# Nanobody replacements against the N-acetyltransferase YedL

The target is the N-acetyltransferase YedL from Bordetella.

Target sequence: MELETAYWDGELVIAVQPREARMSHWIHAPRAWRSLDGQMLFDLTDSDWDLYGVSGDDEDCLVLALRRYPGAGPLVRLTIARGSLDMHLEGRSLPADDLLQQLQAWTDA

Starting nanobody, numbered sequentially along the chain: QVQLVESGGGLVQAGGSLRLSCAASGSISDDSKMGWYRQAPGKQREVVATSLMFSFTLYADSVKGRFTISRDNDKNTVDLQMNNLKPEDTADYYCRAEDGEDGDDPDGYWGQGTQVTVSS

Predicted starting complex, target first:
């Protein structure tokens, strides 16, 4: 069962399905879509990318704090713009492709 | 080292309310995940509500609108206000805090649990 939160009067929905990983950790891997038509922005639910928080509800963008489990890396910031839903990973514009691939490239760098 | 102590469980009639409280013995960082989980007899442990960074909260569909998680970083507490309780809410309730400050150990801490019984 997914846990959901909607933003900007339902324009964007973010959901997690918390699951137990090894050592009793509960990964909150997120996915997000536009509520009006169900258009998917990204789906990390099968990954080890863990959501630590979402900020900016009353602003022109949201910031999702992500970190890969297990690991000692810093939190990585994904921003989503209100209206356009354009995404930036640590300030870099994401192509229309796989967020997971971009996150992997970030951690390998 | 953080220790978590739950309180507030008990026996309540259906439709009633309980407030669970979880007190942490040590400092809990801003990027820590905190939450309430439950396990009914013969079932797997399930998430009830989580409180993440930036006051971001999430709820299981079965409790949405009835339960409210709240976090007080000054008191190192996370509470679960449970309203309109149903017999299916009967379970052991566990507090969890992930030790997030060092970022090196994503595994965290569980409390001992507090029993909630909702009679019909």
């Amino acid at each position: 069962m997914e846990l959901e939160t909607a933003y900007w009067d339902g324009e964007l929905v973010i959901a997690v399905q918390p699951r137990e990983a090894r050592m009793s950790h509960w990964i909150h891997a997120p996915r997000a879509w536009r509520s009006l038509d169900g258009q998917m922005l990204f789906d990390l639910t099968d990954s080890d990318w863990d959501l630590y928080g979402v900020s900016g509800d009353d602003e022109d963008c949201l910031v999702l704090a992500l970190r890969r489990y297990p690991g000692a890396g810093p939190l990585v910031r994904l921003t989503i713009a209100r209206g356009s839903l354009d995404m930036h990973l640590e300030g870099r514009s994401l192509p229309a492709d796989d967020l997971l691939q971009q996150l992997q490239a970030w951690t390998d760098a | 080292q953080v220790q978590l102590v739950e309180s507030g469980g008990g026996l309540v009639q259906a439709g009633g309310s309980l407030r669970l409280s979880c007190a942490a013995s040590g400092s809990i960082s801003d990027d820590s995940k905190m939450g309430w989980y439950r396990q009914a007899p013969g079932k797997q442990r399930e998430v009830v509500a989580t409180s993440l960074m930036f006051s971001f909260t999430l709820y299981a569909d079965s409790v949405k609108g009835r339960f409210t998680i709240s976090r007080d970083n000054d008191k190192n507490t996370v509470d679960l206000q449970m309203n309109n309780l149903k017999p299916e809410d009967t379970a052991d309730y566990y507090c969890r805090a992930e030790d997030g400050e060092d970022g090196d150990d994503p595994d965290g801490y569980w409390g001992q649990g507090t029993q909630v019984t909702v009679s019909s």

All structures here, and all verdicts on whether a change strengthens, weakens or maintains binding, come from computation rather than measurement.

## Trial 1: D107P

D107P, in the binder's CDR3, is predicted to be advantageous. The aspartate only grazes target R22, M23, H25 and Y69, and the proline only grazes target S24. The gains appear elsewhere: binder D105 forms hydrogen bonds with target S24 and Y69, and binder K64 forms a salt bridge with target E4. Proline restricts the backbone, so it may help by holding the loop in a useful shape. The variant becomes the parent sequence.

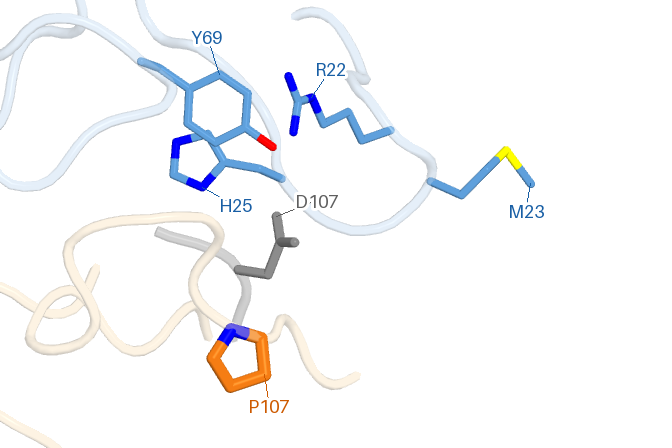
D107P near target R22, M23, H25 and Y69, with the old side chain in gray, the new one in orange and the target's residues in blue. Each close-up shows one of several predicted models, with close polar atoms joined by dashes; the description keeps to bonds found in a majority of the models.

## Trial 2: L52I

L52I, in CDR2, is predicted to destabilize the complex severely. The leucine rests against target H28, L51 and Y52, whereas the isoleucine variant cannot be placed reliably on the target. The two side chains are equally large and similarly hydrophobic, but isoleucine branches right beside the backbone, which this spot may not accommodate. L52 stays.

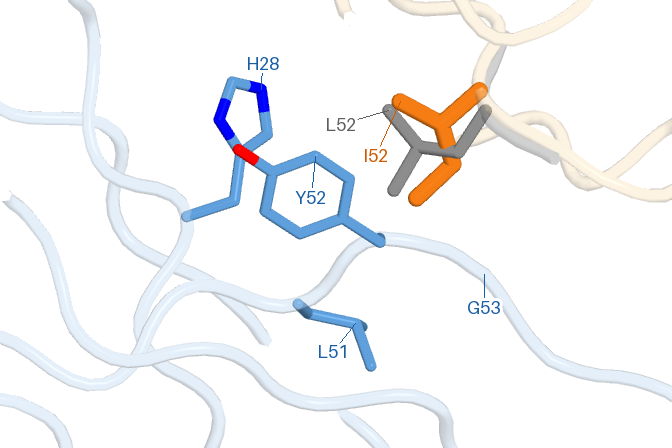
L52I with target H28, L51, Y52 and G53.

## Trial 3: L58R/P106L

Predicted binding is far weaker with L58R in CDR2 and P106L in CDR3. In the parent sequence, L58 lies across target L3, E4, T5 and V16, while P106 just brushes target S24 and H25. The variant yields no trustworthy binding mode. Putting a charge on a largely nonpolar patch could be responsible, as could loosening CDR3, and this trial cannot separate the two. Neither is kept.

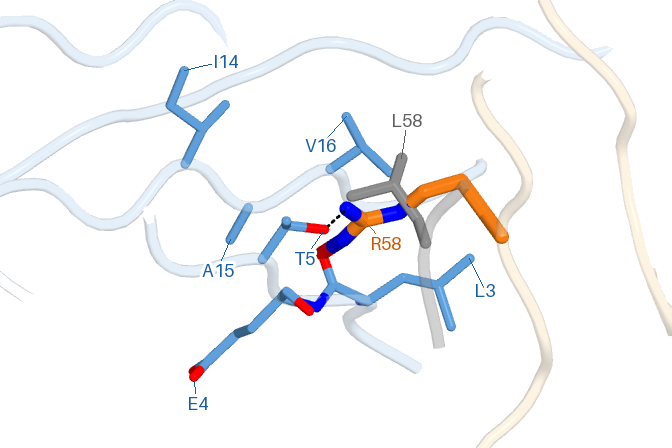
L58R with target L3, E4, T5, I14, A15 and V16.

## Trial 4: G103E

G103E, in CDR3, is predicted to be tolerated, with little change in binding. The glycine makes a backbone-to-backbone hydrogen bond with target A72, while the glutamate only skims target G71 and A72. The salt bridge from binder K64 to target E4 also disappears. Neither bond seems essential, but with no clear gain the parent sequence stands.

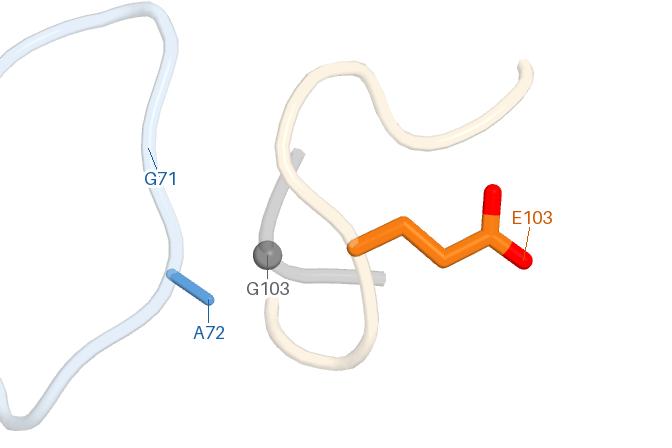
G103E beside target G71 and A72.

## Trial 5: D105P

With D105P, also in CDR3, predicted binding is about the same. The aspartate's hydrogen bonds to target S24 and Y69 give way to proline contacts with target M23 and Y69. Binder D104 settles against target G71, and the backbone of binder G100 loses a hydrogen bond to target R67. Polar bonds appear to be traded for packing of similar worth. D105 is retained.

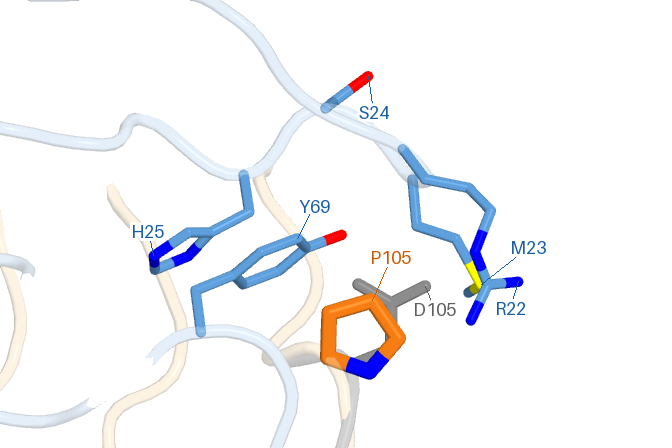
D105P among target R22, M23, S24, H25 and Y69.

## Trial 6: L58R

L58R alone is predicted to be highly damaging. The leucine's contacts with target L3, E4, T5 and V16 are again replaced by no dependable arrangement of the complex. This replacement is therefore enough to account for trial 3, leaving the effect of P106L unknown. Although target E4 might look like a partner for arginine, covering the hydrophobic L3 and V16 probably matters more. L58 stays.

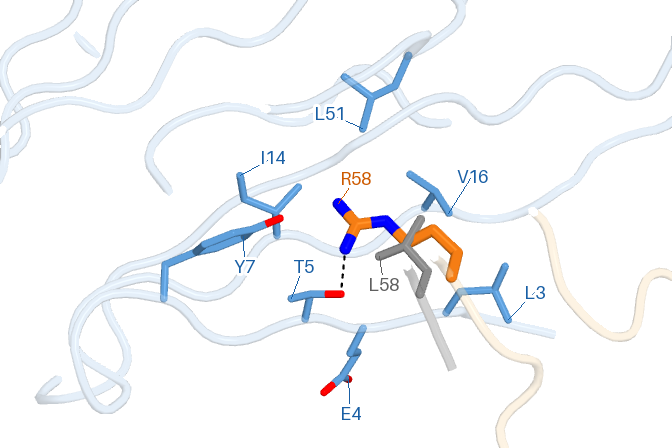
L58R with target L3, E4, T5, Y7, I14, V16 and L51.

## Trial 7: K33V/E98Y

Together, K33V in CDR1 and E98Y in CDR3 are predicted to diminish binding. The lysine forms a salt bridge with target D50, donates a hydrogen bond to the backbone of target L51, and lies against target H28 and Y52. Valine keeps only the Y52 contact. The glutamate hydrogen-bonds to target H25 and the W26 backbone, whereas tyrosine simply leans on target H25 and Y52.

The binder also shifts, with its V47 moving from target L3 and P18 to W26, and its F56 from target Y7 to L3 and V16. The lost polar bonds may have kept the surfaces in register, though neither replacement can be blamed individually. Both are dropped.

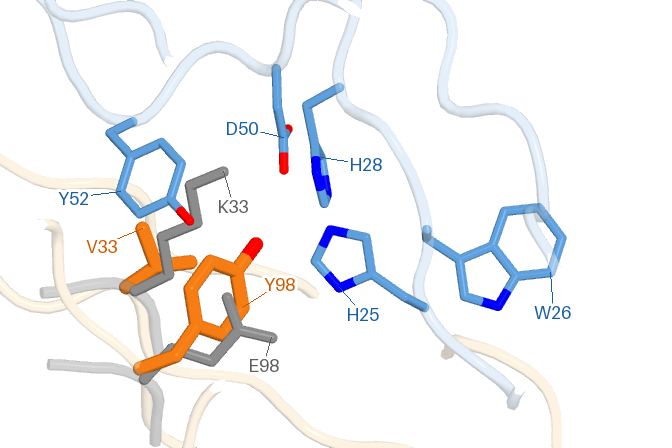
K33V/E98Y with target H25, W26, H28, D50 and Y52, the old binder superimposed on the new pose.

## Trial 8: G103T

G103T is predicted to leave binding essentially unchanged. Like glutamate before it, threonine gives up the backbone hydrogen bond to target A72 and only lightly meets target G71 and A72. Two quite different side chains giving the same result suggests that this position sits at the rim of the interface. The glycine remains.

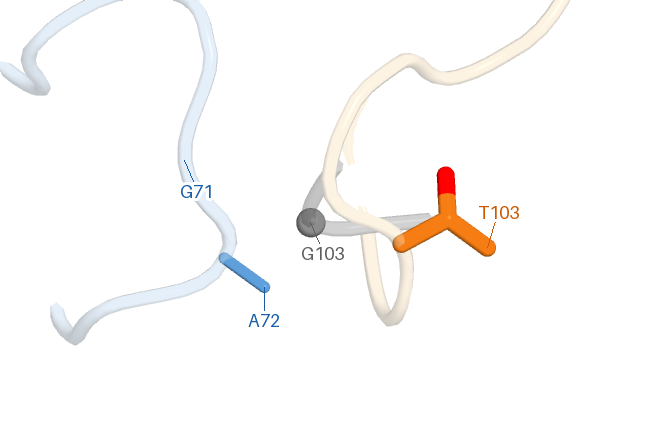
G103T beside target G71 and A72.

## Trial 9: L52M/G100Y

L52M in CDR2 and G100Y in CDR3 are jointly predicted to boost binding. Methionine keeps the leucine's contacts with target H28, L51 and Y52 and also reaches G53. Its flexible, unbranched chain may fit where isoleucine's early branch does not. At position 100, a backbone hydrogen bond to target R67 gives way to a tyrosine ring against target Y52, R67 and L75.

Elsewhere, binder T50 gains a hydrogen bond to target H28, and binder K64 swaps its salt bridge with target E4 for a bond to that residue's backbone. Binder F56 loses contact with target Y7, while binder E98 stops packing against target W26 and comes close to the like-charged target D50. Added packing plausibly outweighs these costs, but the credit cannot be divided. Both replacements enter the parent sequence.

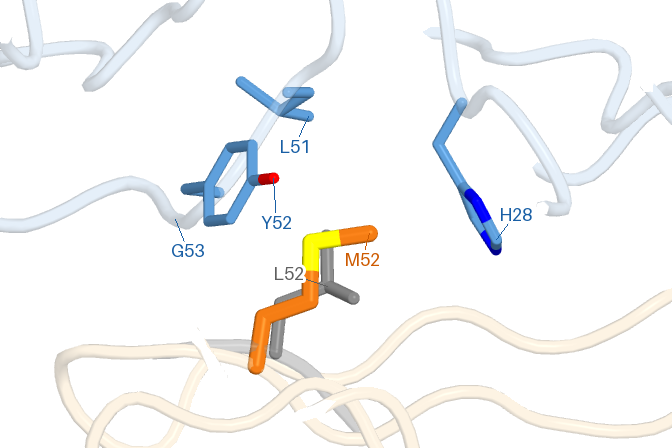
L52M with target H28, L51, Y52 and G53.

## Trial 10: M53W

M53W, in CDR2, is predicted to destabilize the complex. Both methionine and tryptophan make a backbone-to-backbone hydrogen bond with target Y52 and sit against target Y52 and L75, so the contacts do not explain the result. M53 is kept.

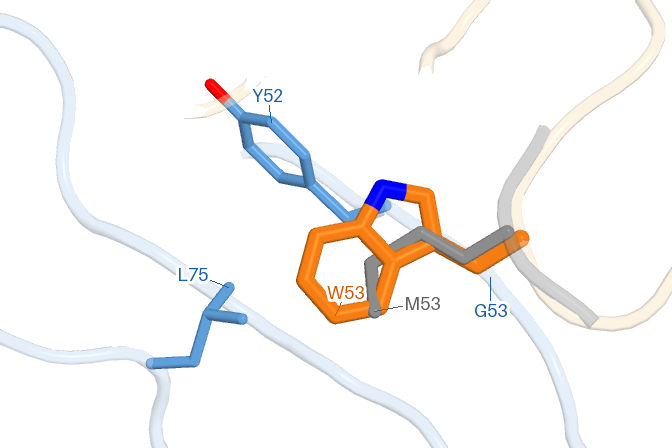
M53W with target Y52, G53 and L75.

## Trial 11: L58D/G103S

L58D/G103S is predicted to weaken binding drastically. In the parent sequence, L58 covers target L3, E4, T5 and V16, and G103 has only glancing contact with target R67, G71 and A72. No credible placement emerges for the variant. Since position 103 accepted other side chains earlier, L58D is the likelier cause, though it is not tested alone. Aspartate would strip away hydrophobic cover and put a negative charge beside target E4. The pair is discarded.

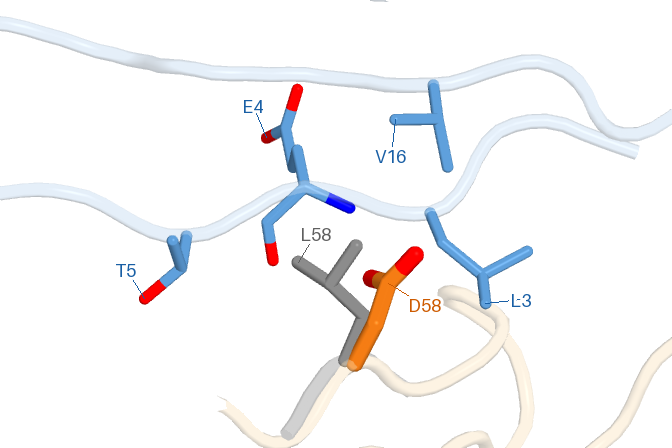
L58D with target L3, E4, T5 and V16, the variant superimposed on the earlier design's pose.

## Trial 12: E98D

Predicted binding is stronger with E98D, in CDR3. The glutamate touches target H25 and hydrogen-bonds to the backbone of target W26, but lies near the negative target D50. Aspartate, one methylene shorter, keeps both interactions, nestles against W26 and no longer crowds D50. Relief of that repulsion is a reasonable explanation.

Binder D31 also gains a salt bridge with target R67, and binder V47 reaches target M1. Binder D105 trades packing against target Y69 for a hydrogen bond to S24, while binder T50 loses its bond to target H28. E98D is carried forward.

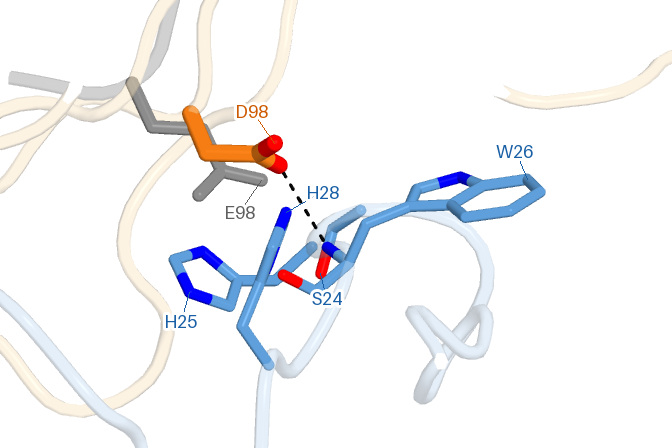
E98D with target S24, H25, W26 and H28.

## Trial 13: F56H

F56H, in CDR2, is predicted to be damaging. Phenylalanine spans target T5, L51, G53 and V54. Histidine keeps T5 and V54 and adds packing and a hydrogen bond with target Y7, but lets go of L51 and G53. Binder L58 also loses target E4 and T5, and the bridge from binder D31 to target R67 breaks. New contacts from binder T50 and Y100 do not make up the difference. The smaller, more polar ring probably covers this hydrophobic surface less well, and F56 stays.

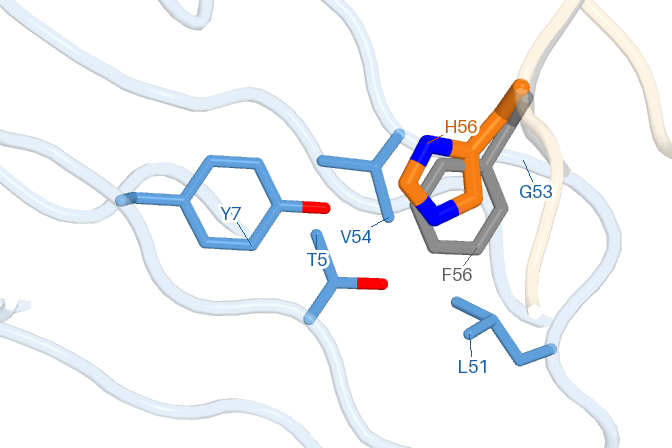
F56H with target T5, Y7, L51, G53 and V54.

## Trial 14: G108Y

G108Y, in CDR3, is predicted to diminish binding. The glycine's backbone hydrogen-bonds to that of target S24. Tyrosine instead rests against S24 and bonds to the backbone of target M23. Farther away, binder D31 loses its bridge to target R67, binder V47 leaves target M1, and binder K33 moves from target H28 to Y52. Glycine may allow a close backbone approach that a bulky residue disturbs. The parent sequence is unchanged.

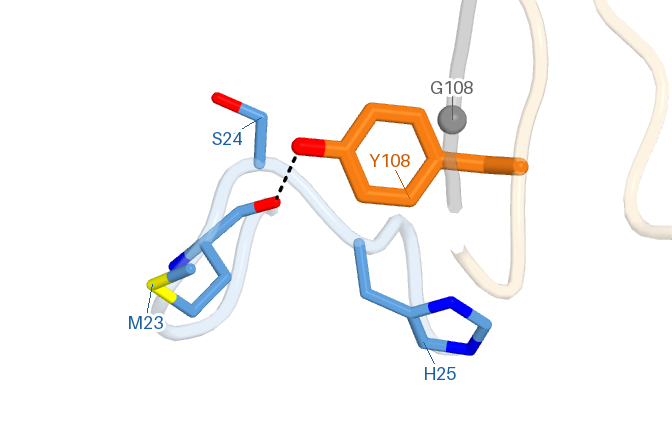
G108Y with target M23, S24 and H25.

## Trial 15: D31E

D31E, in CDR1, is predicted to stabilize the complex. Both acids form a salt bridge with target R67, but glutamate's extra reach may allow it with less strain. Binder F56 regains target Y7, while binder D98 loses contact with target H25, and hydrogen bonds from binder K64 to target E4 and binder D105 to target S24 disappear. The contacts alone thus give no clear account of the gain. D31E joins the parent sequence.

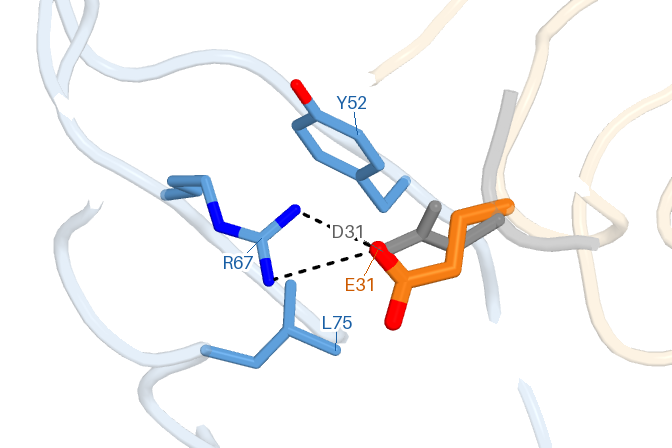
D31E with target Y52, R67 and L75.

## Trial 16: Y100R/D105E

Predicted binding is weaker with Y100R/D105E, both in CDR3. The tyrosine lies against target R67. Arginine keeps that contact and adds packing and a hydrogen bond with target A72, but sets one positive charge beside another. At position 105, a hydrogen bond to target Y69 is exchanged for a salt bridge with target R22 and contact with M23. Binder Y59 loses its backbone pairing with target E4, although binder K64 gains a bond there. Repulsion from R67 is a plausible cause, but the replacements are not tested separately. Neither is adopted.

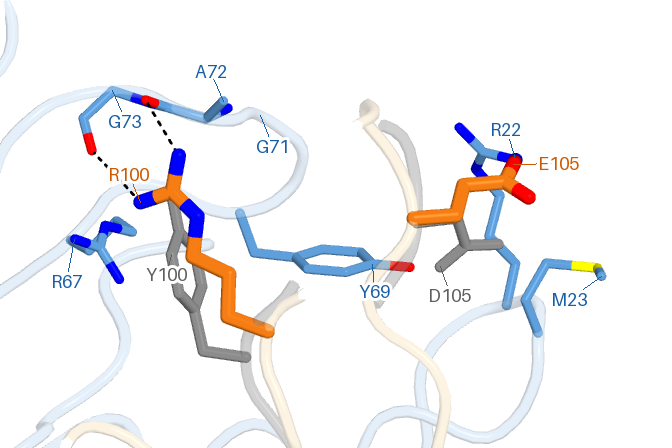
Y100R/D105E with target R22, M23, R67, Y69, G71, A72 and G73.

## The resulting design

The best design overall is the one from trial 15, carrying D31E/L52M/E98D/G100Y/D107P. Its predicted binding is far stronger than that of the starting nanobody, and its interface is modelled with confidence.

Final sequence: QVQLVESGGGLVQAGGSLRLSCAASGSISDESKMGWYRQAPGKQREVVATSMMFSFTLYADSVKGRFTISRDNDKNTVDLQMNNLKPEDTADYYCRADDYEDGDDPPGYWGQGTQVTVSS

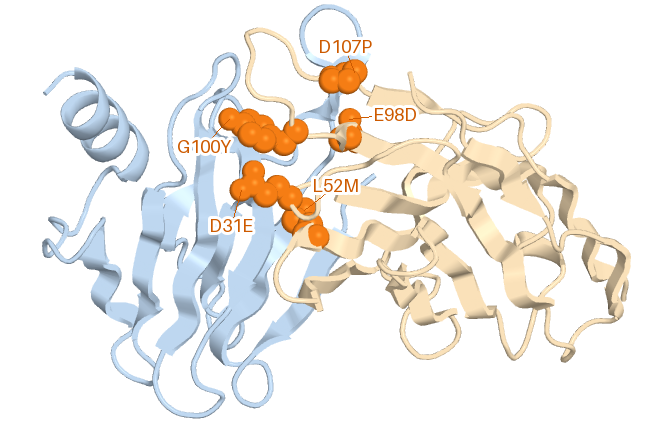
The final complex, with the target in pale blue, the binder in pale orange and the side chains that differ from the start as orange spheres.

## What this target wants from a binder

The predictions favor a hydrophobic CDR2 laid across the target's strands. That means leucine at binder position 58 over target L3 and V16, phenylalanine at 56 over target L51 and V54, and methionines at 52 and 53 around target Y52. Charge at 58 and isoleucine at 52 go with the largest predicted losses, and histidine at 56 and tryptophan at 53 are also best avoided. Binder F54 beside target G53 to S55, and Y37, R96 and W110 around target W26, contribute contacts but were never varied.

Around this core, the predictions favor matched charges of suitable length: glutamate at binder position 31 for target R67, and a short aspartate at 98 that bonds to the target W26 backbone without crowding D50. Lysine at 33, paired with target D50, and tyrosine at 100, against target R67, also look desirable, though both were changed only alongside other replacements. Like charges near target D50 or R67 appear unwise.

In the rest of CDR3, the predictions favor proline at 107 and glycine over bulky tyrosine at 108, probably for the backbone shapes they allow. Positions 103 and 105 appear more forgiving, with little predicted gain or loss from the single replacements tried there.